How do you hold on to a protein surface that is greasy in the middle and charged around the edge? That is the problem posed by this site on dephospho-CoA kinase from a Cryomorphaceae bacterium, the enzyme that carries out the last step of coenzyme A synthesis. Its helices offer a patch of leucine, isoleucine and phenylalanine, with lysines and arginines close by, a few acids among them, and an exposed tryptophan off to one side. A binder has to cover the grease without stranding charges, and meet the charges without giving up the grease. Everything here, structures and outcomes alike, comes from model predictions, and experiments might show something different.

The target's sequence: MSKVICITGGMGSGKSTVCSYLEQRGYPVYYSDTRAKALMEGDHQIRKQLIALFGSNIYTGNKQLNRPELAKRIFNSPGLKQSLEAIVHPVVNEDFIQWSKVQKSDLIFKESPLALEIDDQSCQTIVVVHAEEELRISRVLDRNSDWTREDVEARMRNQISDAQRLNLAHQVLDNSDTPEALMKKLDQLLTKWS

The binder is a small protein of three helices. Its first and third helices lie over the greasy patch, its second sits near the tryptophan, and an acidic loop between the first two reaches toward the target's basic residues. Each round makes one mutation in the running best and compares the two.

The starting binder: MSREEIARRALDVLYSYLFYLLFNPDGDDPDDEDDRRFRQLLRALRRDNPELYRALYAMYDEFLREFTGRYRRRFRERFRRRRR

Predicted starting complex, target first:
Amino acid sequence: MSKVICITGGMGSGKSTVCSYLEQRGYPVYYSDTRAKALMEGDHQIRKQLIALFGSNIYTGNKQLNRPELAKRIFNSPGLKQSLEAIVHPVVNEDFIQWSKVQKSDLIFKESPLALEIDDQSCQTIVVVHAEEELRISRVLDRNSDWTREDVEARMRNQISDAQRLNLAHQVLDNSDTPEALMKKLDQLLTKWS
Amino acid sequence: MSREEIARRALDVLYSYLFYLLFNPDGDDPDDEDDRRFRQLLRALRRDNPELYRALYAMYDEFLREFTGRYRRRFRERFRRRRR
């Protein structure tokens, strides 16, 4: 059974950079959010349950999910979000288990942005990718000229605090310096886990 | 274009973006088309139609509180049950 290491962190901390580097090094990485979205589009069990919950108009005649209609329904009836999560979460968990069984590495990684918030039980080790809030804001704004500082702050207000993340992390991966410095720190952790 | 048609098109962009957020709670993928469209819409409306901007932003802010703030509540409940 592979050791599962989860990668999390605040908005703009560099989680995707860490995961990309891990893939470059040949380590398997499971992207939880991407898989959940794909399963909602293609999984027969989820489709059956979504039709029962939302009605058949939630899918087009070509079996494609009507994404804006789903969001509209949830926005107008917030309790439906909990029902949606109850349908999707078990299928994503089983998908991860099956994915993990076919990996040829003793060490596998899961990008899990909400790992601490949901107490993700698949995570044997939780790594927090960390940088100070002002640096993270600057990075998000530099990457996307369409964002304002107010936009970034609104998103960050709805996440847990840096103090909470650091308190609960098993390992902290500081991303306050250069990409080369980050990769060196990651390499040291990879040696420790090997 | 009528005021109603402008509002309808803006709502379509908003709901596409809210779907994106259901599965990307960080929402920091600069290459996502729904994110880019929503940000461009907000920027244009802030300049050209402040009333519609405020209405859409209020809906967006409500979504953030309802759908992402819940994780903080569950976290705090779990934290309190640890007996320390």
């Amino acid at each position: 059974m592979s050791k599962v290491i989860c990668i999390t962190g605040g908005m703009g901390s560099g989680k995707s950079t860490v995961c990309s580097y891990l893939e470059q090094r040949g380590y398997p990485v499971y992207y939880s959010d991407t898989r959940a979205k794909a399963l909602m589009e293609g999984d027969h069990q989820i489709r059956k349950q979504l039709i029962a919950l939302f009605g058949s108009n939630i899918y087009t005649g070509n079996k494609q999910l009507n994404r804006p209609e789903l969001a509209k329904r949830i926005f107008n009836s917030p309790g439906l979000k909990q029902s949606l999560e109850a349908i999707v979460h078990p299928v994503v968990n089983e998908d991860f288990i099956q994915w993990s069984k076919v990996q040829k590495s003793d060490l596998i990684f899961k990008e899990s942005p909400l790992a601490l918030e949901i107490d993700d039980q698949s995570c044997q080790t939780i790594v927090v990718v960390h940088a100070e809030e002002e640096l993270r804001i600057s990075r998000v704004l530099d990457r996307n000229s369409d964002w304002t500082r107010e936009d970034v702050e609104a998103r960050m207000r709805n996440q847990i605090s840096d103090a909470q993340r650091l308190n609960l992390a098993h390992q902290v991966l500081d991303n306050s310096d250069t990409p080369e410095a980050l990769m060196k720190k990651l390499d040291q952790l990879l040696t420790k886990w090997s | 274009m009528s005021r109603e048609e402008i509002a309808r098109r803006a709502l379509d962009v908003l709901y596409s973006y809210l779907f994106y957020l259901l599965f990307n709670p960080d929402g920091d993928d600069p290459d996502d088309e729904d994110d880019r469209r929503f940000r461009q819409l907000l920027r244009a409306l802030r300049r050209d139609n402040p009333e519609l901007y405020r209405a859409l932003y209020a809906m967006y802010d409500e979504f953030l509180r309802e759908f992402t703030g819940r994780y903080r509540r569950r976290f705090r409940e779990r934290f309190r049950r640890r007996r320390r």

Begin on helix 3, where the binder's Phe63 lies against the target's Phe75, ring near ring. The mutation is p.Phe63Glu, which puts a negative charge there. Would the p.Phe63Glu variant outcompete the running best for the target? No, plausibly it would lose, by the model's prediction, so Phe63 stays. The new Glu63 still touches the target's Phe75 and forms a salt bridge with Lys81, but the binder's Met59 lets go of Phe75 and its Tyr15 lets go of Pro68. Probably a charge is a poor partner for an aromatic ring, and the salt bridge doesn't make up for it.

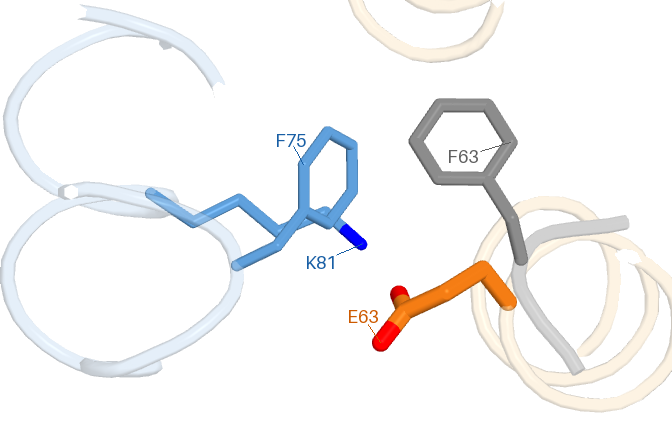
Close-up of p.Phe63Glu, with the old side chain in gray, the new one in orange, and the target's Phe75 and Lys81 in blue. In every panel, a dashed line is a polar contact in that particular model; some don't hold up in repeat predictions, and the text doesn't count them.

Move to helix 2. The binder's Arg39 lies along the target's Asp146 and Trp147 and forms a salt bridge with Asp151, but it also sits close to Arg155, a like charge. The mutation p.Arg39Ala cuts all of that back to a methyl group. Does the p.Arg39Ala variant show enhanced affinity over the running best? Yes, the prediction is enhanced affinity, and Ala39 is carried forward. The small side chain still rests on Asp146 and Trp147. Nearby, the binder's Tyr17 now reaches Trp147, and its Asp35 hydrogen-bonds to Asn144. Losing the salt bridge seems to cost less than is gained, perhaps because the clash of like charges goes with it.

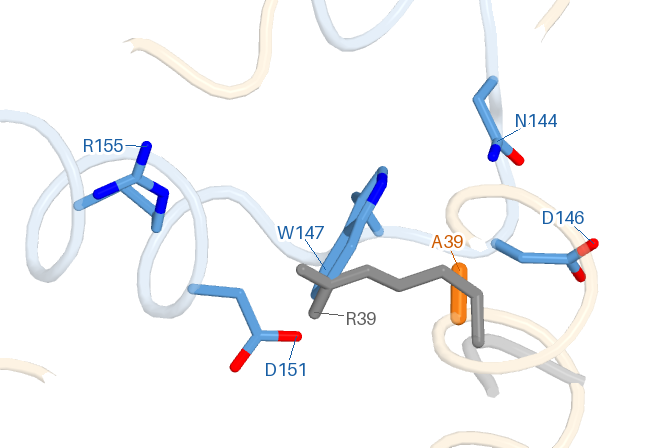
Close-up of p.Arg39Ala, with the target's Asn144, Asp146, Trp147, Asp151 and Arg155.

Back on helix 3, the binder's Glu66 only grazes the target's Pro78. The mutation p.Glu66Val trades its charge for a small greasy side chain. Should p.Glu66Val be considered a gain-of-binding variant? No, it is predicted to lose binding, and by a large margin, so Glu66 stays. The model can't place this variant on the target with any confidence, so there are no new contacts to read. The old contact was too slight to explain such a drop, and the cause remains open.

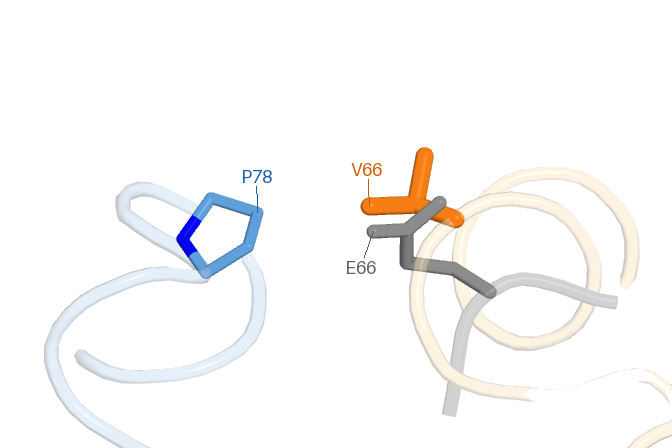
Close-up of p.Glu66Val, laid onto the earlier design's pose, with the target's Pro78.

On helix 1, the binder's Leu22 rests against the target's Lys81, along the greasy part of that long side chain. In p.Leu22Gln, an amide of similar length takes its place. Would the p.Leu22Gln variant outcompete the running best? No, it is predicted to lose, and Leu22 is kept. Gln22 merely brushes Lys81 and Glu85. The binder's Phe19 and Phe23 both come away from Lys37, and its Leu42 comes away from Trp147, while Leu18 picks up Phe75 and Phe19 picks up Met40. The likeliest reason is that a polar side chain gives up greasy contact here and gets no firm hydrogen bond in return.

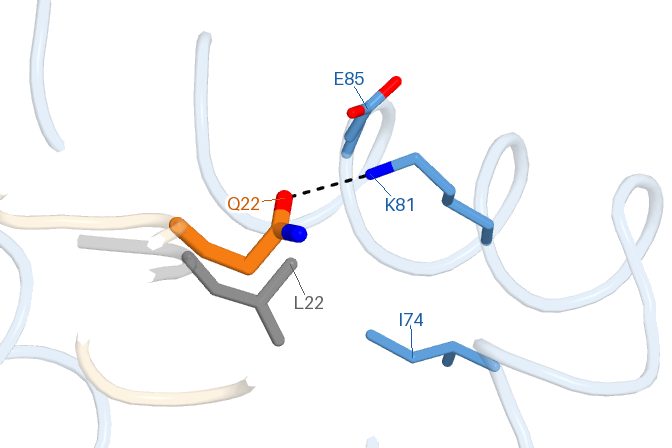
Close-up of p.Leu22Gln, with the target's Ile74, Lys81 and Glu85.

Near the end of helix 3, the binder's Phe79 leans on the target's Asn167. The mutation p.Phe79Arg swaps the ring for a long, positively charged chain. Does the p.Phe79Arg variant show enhanced affinity over the running best? No, the prediction is diminished affinity, and Phe79 remains. Arg79 has only a glancing touch on Asn167. The binder's Asp32 gains a salt bridge with Lys37, yet contacts from Phe19, Gln40 and Leu42 disappear. Arginine finds no acidic partner here, which may be why it can't replace the ring.

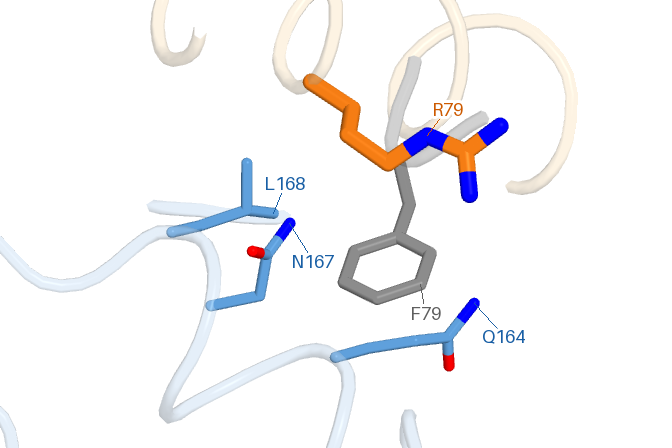
Close-up of p.Phe79Arg, with the target's Gln164, Asn167 and Leu168.

A little earlier on the same helix, the binder's Arg72 hydrogen-bonds through its side chain to the backbone of the target's Arg157 and lies over Gln159 and Ile160. The mutation p.Arg72Ala removes the charge and most of the length. Should p.Arg72Ala be considered a gain-of-binding variant? No, binding is predicted to be neutral, and the running best keeps its arginine. Ala72 still covers Gln159 and Ile160. The hydrogen bond to Arg157 is gone, as are those from the binder's Asp35 to Asn144 and Trp147, but its Asp28 gains one to the backbone of Lys15. The contact that survives may be the part that counts.

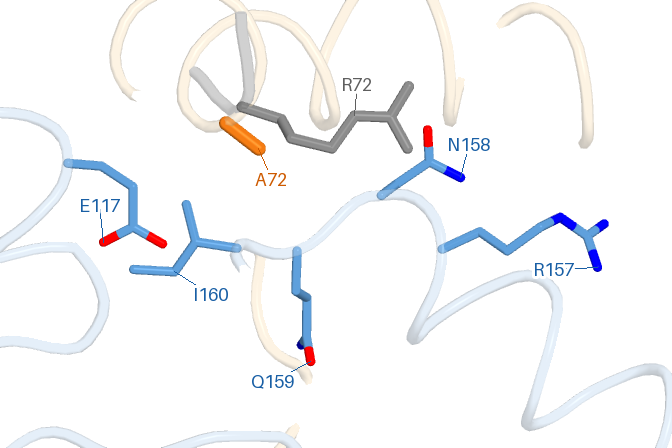
Close-up of p.Arg72Ala, with the target's Glu117, Arg157, Asn158, Gln159 and Ile160.

What about a residue at the margin? The binder's Tyr60, on helix 3, makes only slight contact with the target's Trp147 and Arg155. The mutation is p.Tyr60His, a smaller and more polar ring. Would the p.Tyr60His variant outcompete the running best? No, it would plausibly lose, and the predicted drop is large, so Tyr60 stays. Yet His60 gains locally, touching Ala154 and hydrogen-bonding to its backbone. Elsewhere, the binder's Tyr17 leaves Trp147, and its Phe19 leaves Lys37 and Leu70, while Phe23 picks up Leu70 and Ile74. These shifts hint at a changed fit on helix 1, but they don't account for so large a loss.

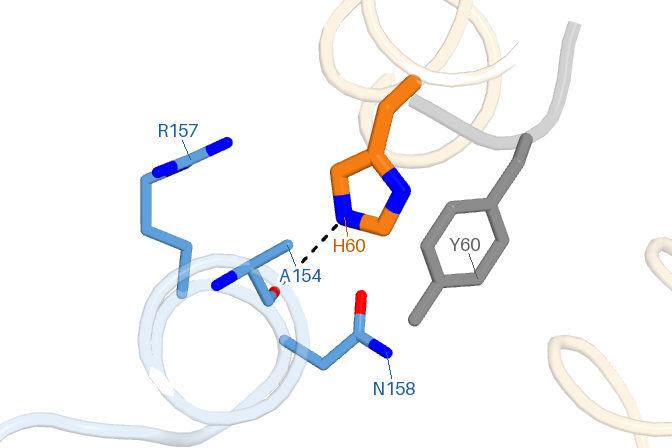
Close-up of p.Tyr60His, with the old binder laid onto the new pose and the target's Ala154, Arg157 and Asn158.

On helix 1, the binder's Tyr15 covers the target's Pro68, Ala71, Lys72 and Phe75. The mutation p.Tyr15Met keeps a bulky, greasy side chain but drops the ring. Does the p.Tyr15Met variant show enhanced affinity over the running best? No, diminished, according to the prediction, and Tyr15 is kept. Met15 holds Pro68, Ala71 and Lys72 but loses Phe75. A new salt bridge from the binder's Asp12 to Lys72 doesn't rescue it. Losing an aromatic partner for Phe75 is the plainest explanation, though a few contacts farther off vanish too.

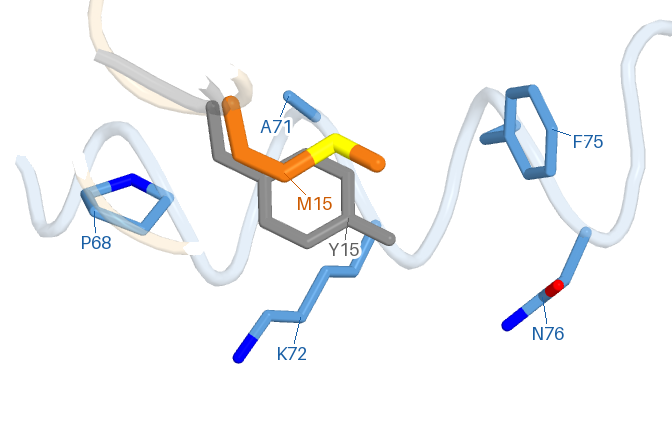
Close-up of p.Tyr15Met, with the target's Pro68, Ala71, Lys72, Phe75 and Asn76.

The binder has a Phe75 of its own, on helix 3, and it nestles among the target's Leu116, Ile160, Gln164 and Leu168. The mutation p.Phe75Gln puts an amide in that mostly greasy setting. Should p.Phe75Gln be considered a gain-of-binding variant? No, it is predicted to lose binding heavily, and the phenylalanine stays. Gln75 hydrogen-bonds to the backbone of Leu116 and Glu117, but all four of the old contacts are gone. Two hydrogen bonds probably can't pay for a greasy pocket left unfilled.

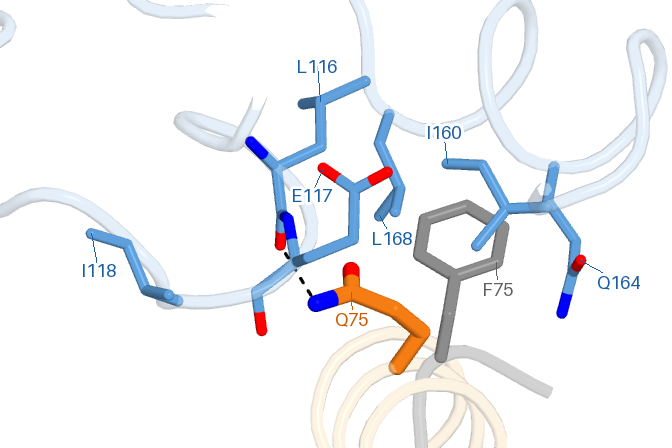
Close-up of p.Phe75Gln, with the target's Leu116, Glu117, Ile118, Ile160, Gln164 and Leu168.

The binder's Tyr17, on helix 1, lies against the target's Trp147, with the positively charged Arg155 close at hand. The mutation is p.Tyr17Glu. Would the p.Tyr17Glu variant outcompete the running best? Plausibly not; the two are predicted to be evenly matched, and Tyr17 is retained. Glu17 gives up Trp147 and forms a salt bridge with Arg155, which the binder's Asp35 now joins while losing its hydrogen bonds to Asn144 and Trp147. One kind of contact seems to be exchanged for another of similar worth.

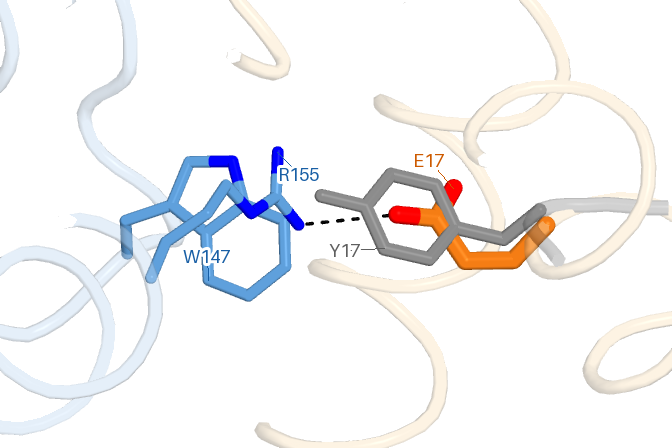
Close-up of p.Tyr17Glu, with the target's Trp147 and Arg155.

On helix 3, the binder's Arg65 does no more than skim the target's Asn158. The mutation p.Arg65Ser leaves a short, uncharged side chain. Does the p.Arg65Ser variant show enhanced affinity over the running best? No, the predicted affinity is diminished, and Arg65 stays. Ser65 skims Asn158 just as before. The changes lie elsewhere: the binder's Phe19 loses Lys37, its Leu64 loses Arg155, and the backbone of its Pro25 loses a hydrogen bond to Arg155. Nothing at position 65 itself explains the result.

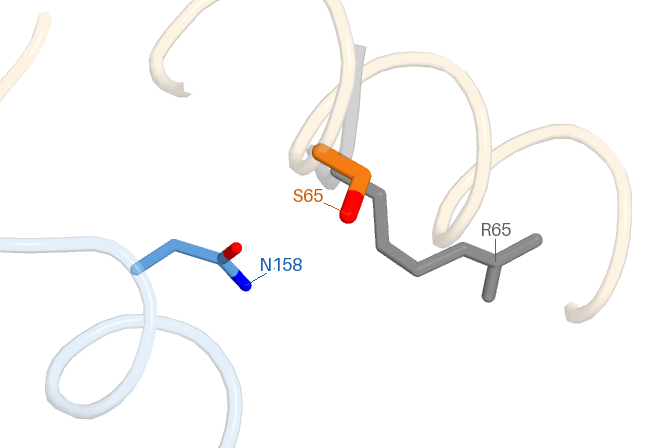
Close-up of p.Arg65Ser, with the target's Asn158.

The binder's Phe19, on helix 1, sits over the target's Lys37, Leu65, Arg67 and Leu70. The mutation p.Phe19Tyr adds a single hydroxyl to the ring. Should p.Phe19Tyr be considered a gain-of-binding variant? No, binding is predicted to be neutral, and the running best keeps Phe19. Tyr19 holds Leu65, Arg67 and Leu70 and gives up only Lys37. With the ring still covering the leucines, the hydroxyl appears to bring neither benefit nor harm.

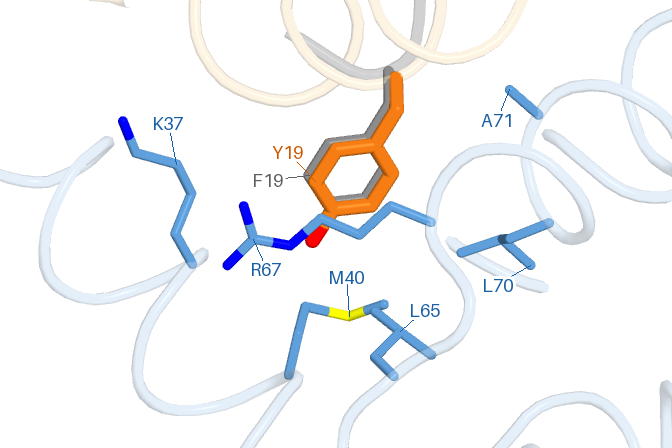
Close-up of p.Phe19Tyr, with the target's Lys37, Met40, Leu65, Arg67, Leu70 and Ala71.

Next door, the binder's Leu18 hardly meets the target's Ala71, and the target's Phe75 lies nearby. The mutation is p.Leu18Phe, from a branched greasy side chain to a larger, flat one. Would the p.Leu18Phe variant outcompete the running best? Yes, plausibly it would, on the model's prediction, and Phe18 is carried forward along with Ala39. The new ring rests on the target's Phe75. The binder's Tyr15 drops Ala71, and one backbone hydrogen bond gives way to another, from Pro25 to Arg155 before and from Asp26 to Gln159 now. More aromatic surface against Phe75 is the likely reason.

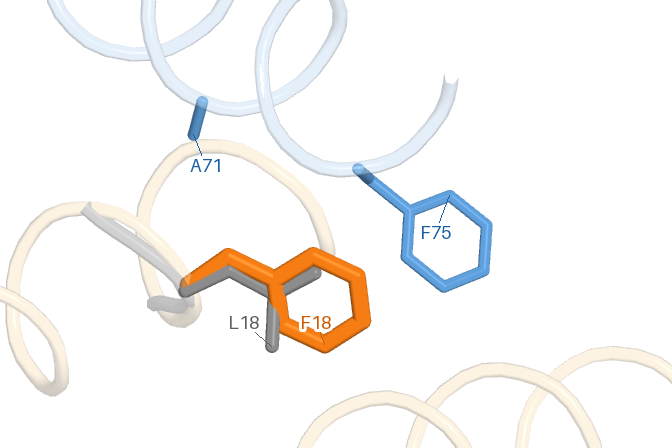
Close-up of p.Leu18Phe, with the target's Ala71 and Phe75.

In the loop after helix 1, the binder's Pro30 touches the target's Arg143. The mutation p.Pro30Arg replaces a rigid, neutral residue with a flexible, positive one. Does the p.Pro30Arg variant show enhanced affinity over the running best? No, the prediction is comparable affinity, and Pro30 stays. Arg30 turns up against Ser16 instead. The binder's Asp28 loses its salt bridge with Arg143 and its hydrogen bond to the backbone of Gly12, while its Asp29 gains hydrogen bonds to the backbones of Gly12 and Gly14. The loop seems to rearrange and break roughly even.

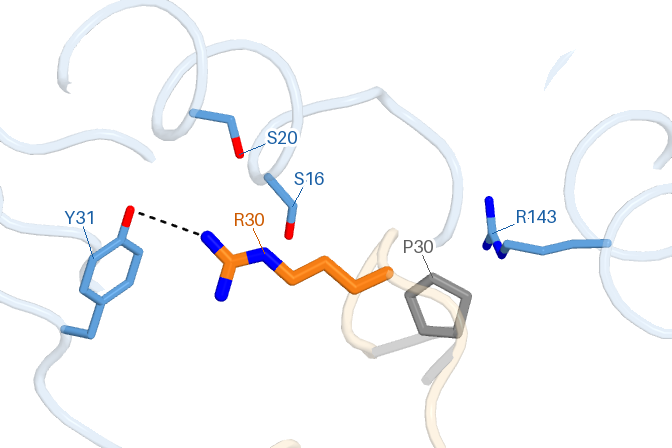
Close-up of p.Pro30Arg, with the target's Ser16, Ser20, Tyr31 and Arg143.

On helix 3, the binder's Asp61 has no lasting contact with the target at all. The mutation p.Asp61Tyr puts a large ring there. Should p.Asp61Tyr be considered a gain-of-binding variant? No, it is predicted to lose binding by a wide margin, and Asp61 is kept. Tyr61 does find a contact, with Gln82, but the whole pose shifts. The binder's Asp35 loses Trp147, and the backbone of its Asp26 loses Gln159. Perhaps the bulky ring doesn't fit the original arrangement.

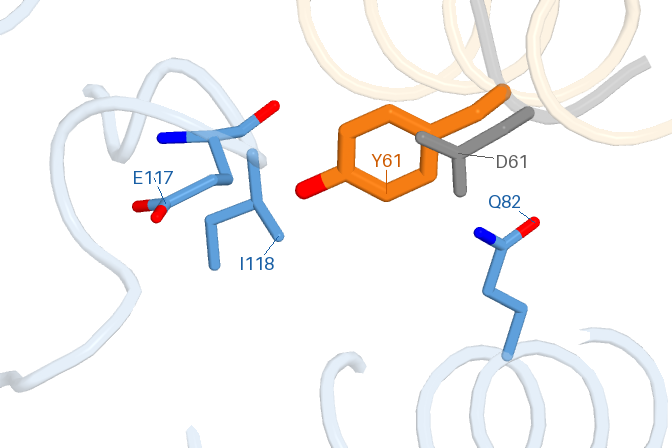
Close-up of p.Asp61Tyr, with the old binder laid onto the new pose and the target's Gln82, Glu117 and Ile118.

Finally, at the binder's tail, Arg83 forms a salt bridge with the target's Asp119. The mutation p.Arg83Lys keeps the positive charge but changes the shape of the group that carries it. Would the p.Arg83Lys variant outcompete the running best? Plausibly not; they are predicted to be evenly matched, and Arg83 remains. Lys83 makes no steady contact with the target, while the binder's Leu21 newly touches Arg155. The salt bridge at this outer edge appears to contribute little.

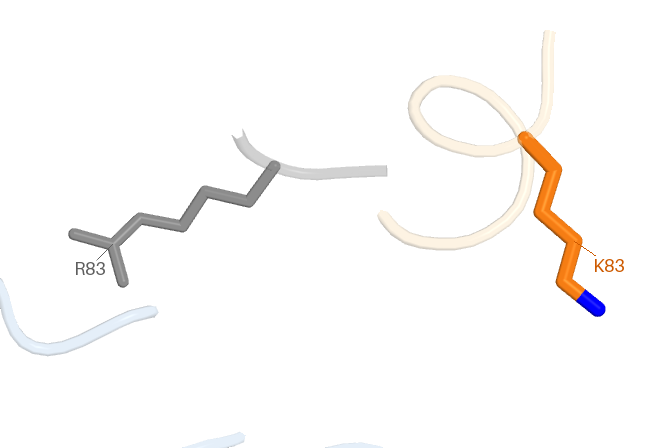
Close-up of p.Arg83Lys, with the old binder laid onto the new pose and no target residue close enough to be drawn.

The overall best is therefore the starting binder with p.Arg39Ala/p.Leu18Phe, and it is predicted to bind far better than the start.

The final binder: MSREEIARRALDVLYSYFFYLLFNPDGDDPDDEDDRRFAQLLRALRRDNPELYRALYAMYDEFLREFTGRYRRRFRERFRRRRR

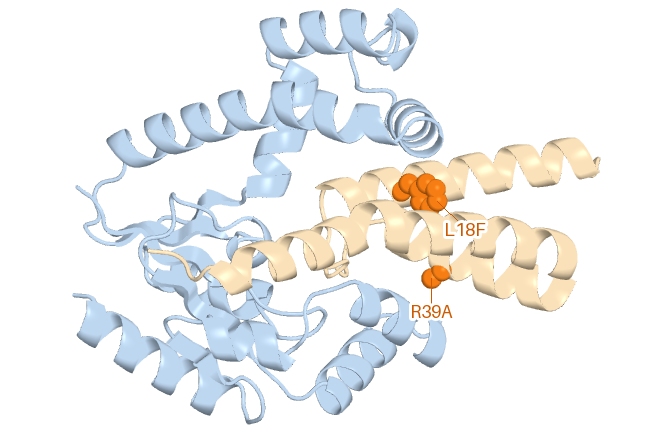
The whole final complex, with the target in pale blue, the binder in pale orange, and the side chains that differ from the start as orange spheres.

So what does this target want from a binder? Above all, the predictions favor aromatic rings around the target's Phe75. Binder positions 15, 18 and 63 all meet it, and there a ring does better than methionine, leucine or glutamate, respectively. Position 19 also wants a ring, over Leu65 and Leu70, and either phenylalanine or tyrosine serves. Position 75 needs a greasy ring to fill the space among Leu116, Ile160 and Leu168, and glutamine there is costly. Positions 22 and 79 likewise favor their greasy residues over glutamine and arginine.

Beside Trp147, position 39 favors a small alanine over an arginine crowding Arg155, while position 17 accepts a tyrosine or a glutamate. Positions 30, 72 and 83 tolerate the changes tried, so single polar contacts at those places look replaceable. What should you avoid? Mostly, trading greasy contact for a charge or an amide, even when a new salt bridge or hydrogen bond comes with it. Be wary, too, of positions 60, 61, 65 and 66 on helix 3. They touch the target little or not at all, yet each change tried there is predicted to hurt, for reasons the contacts leave largely unexplained.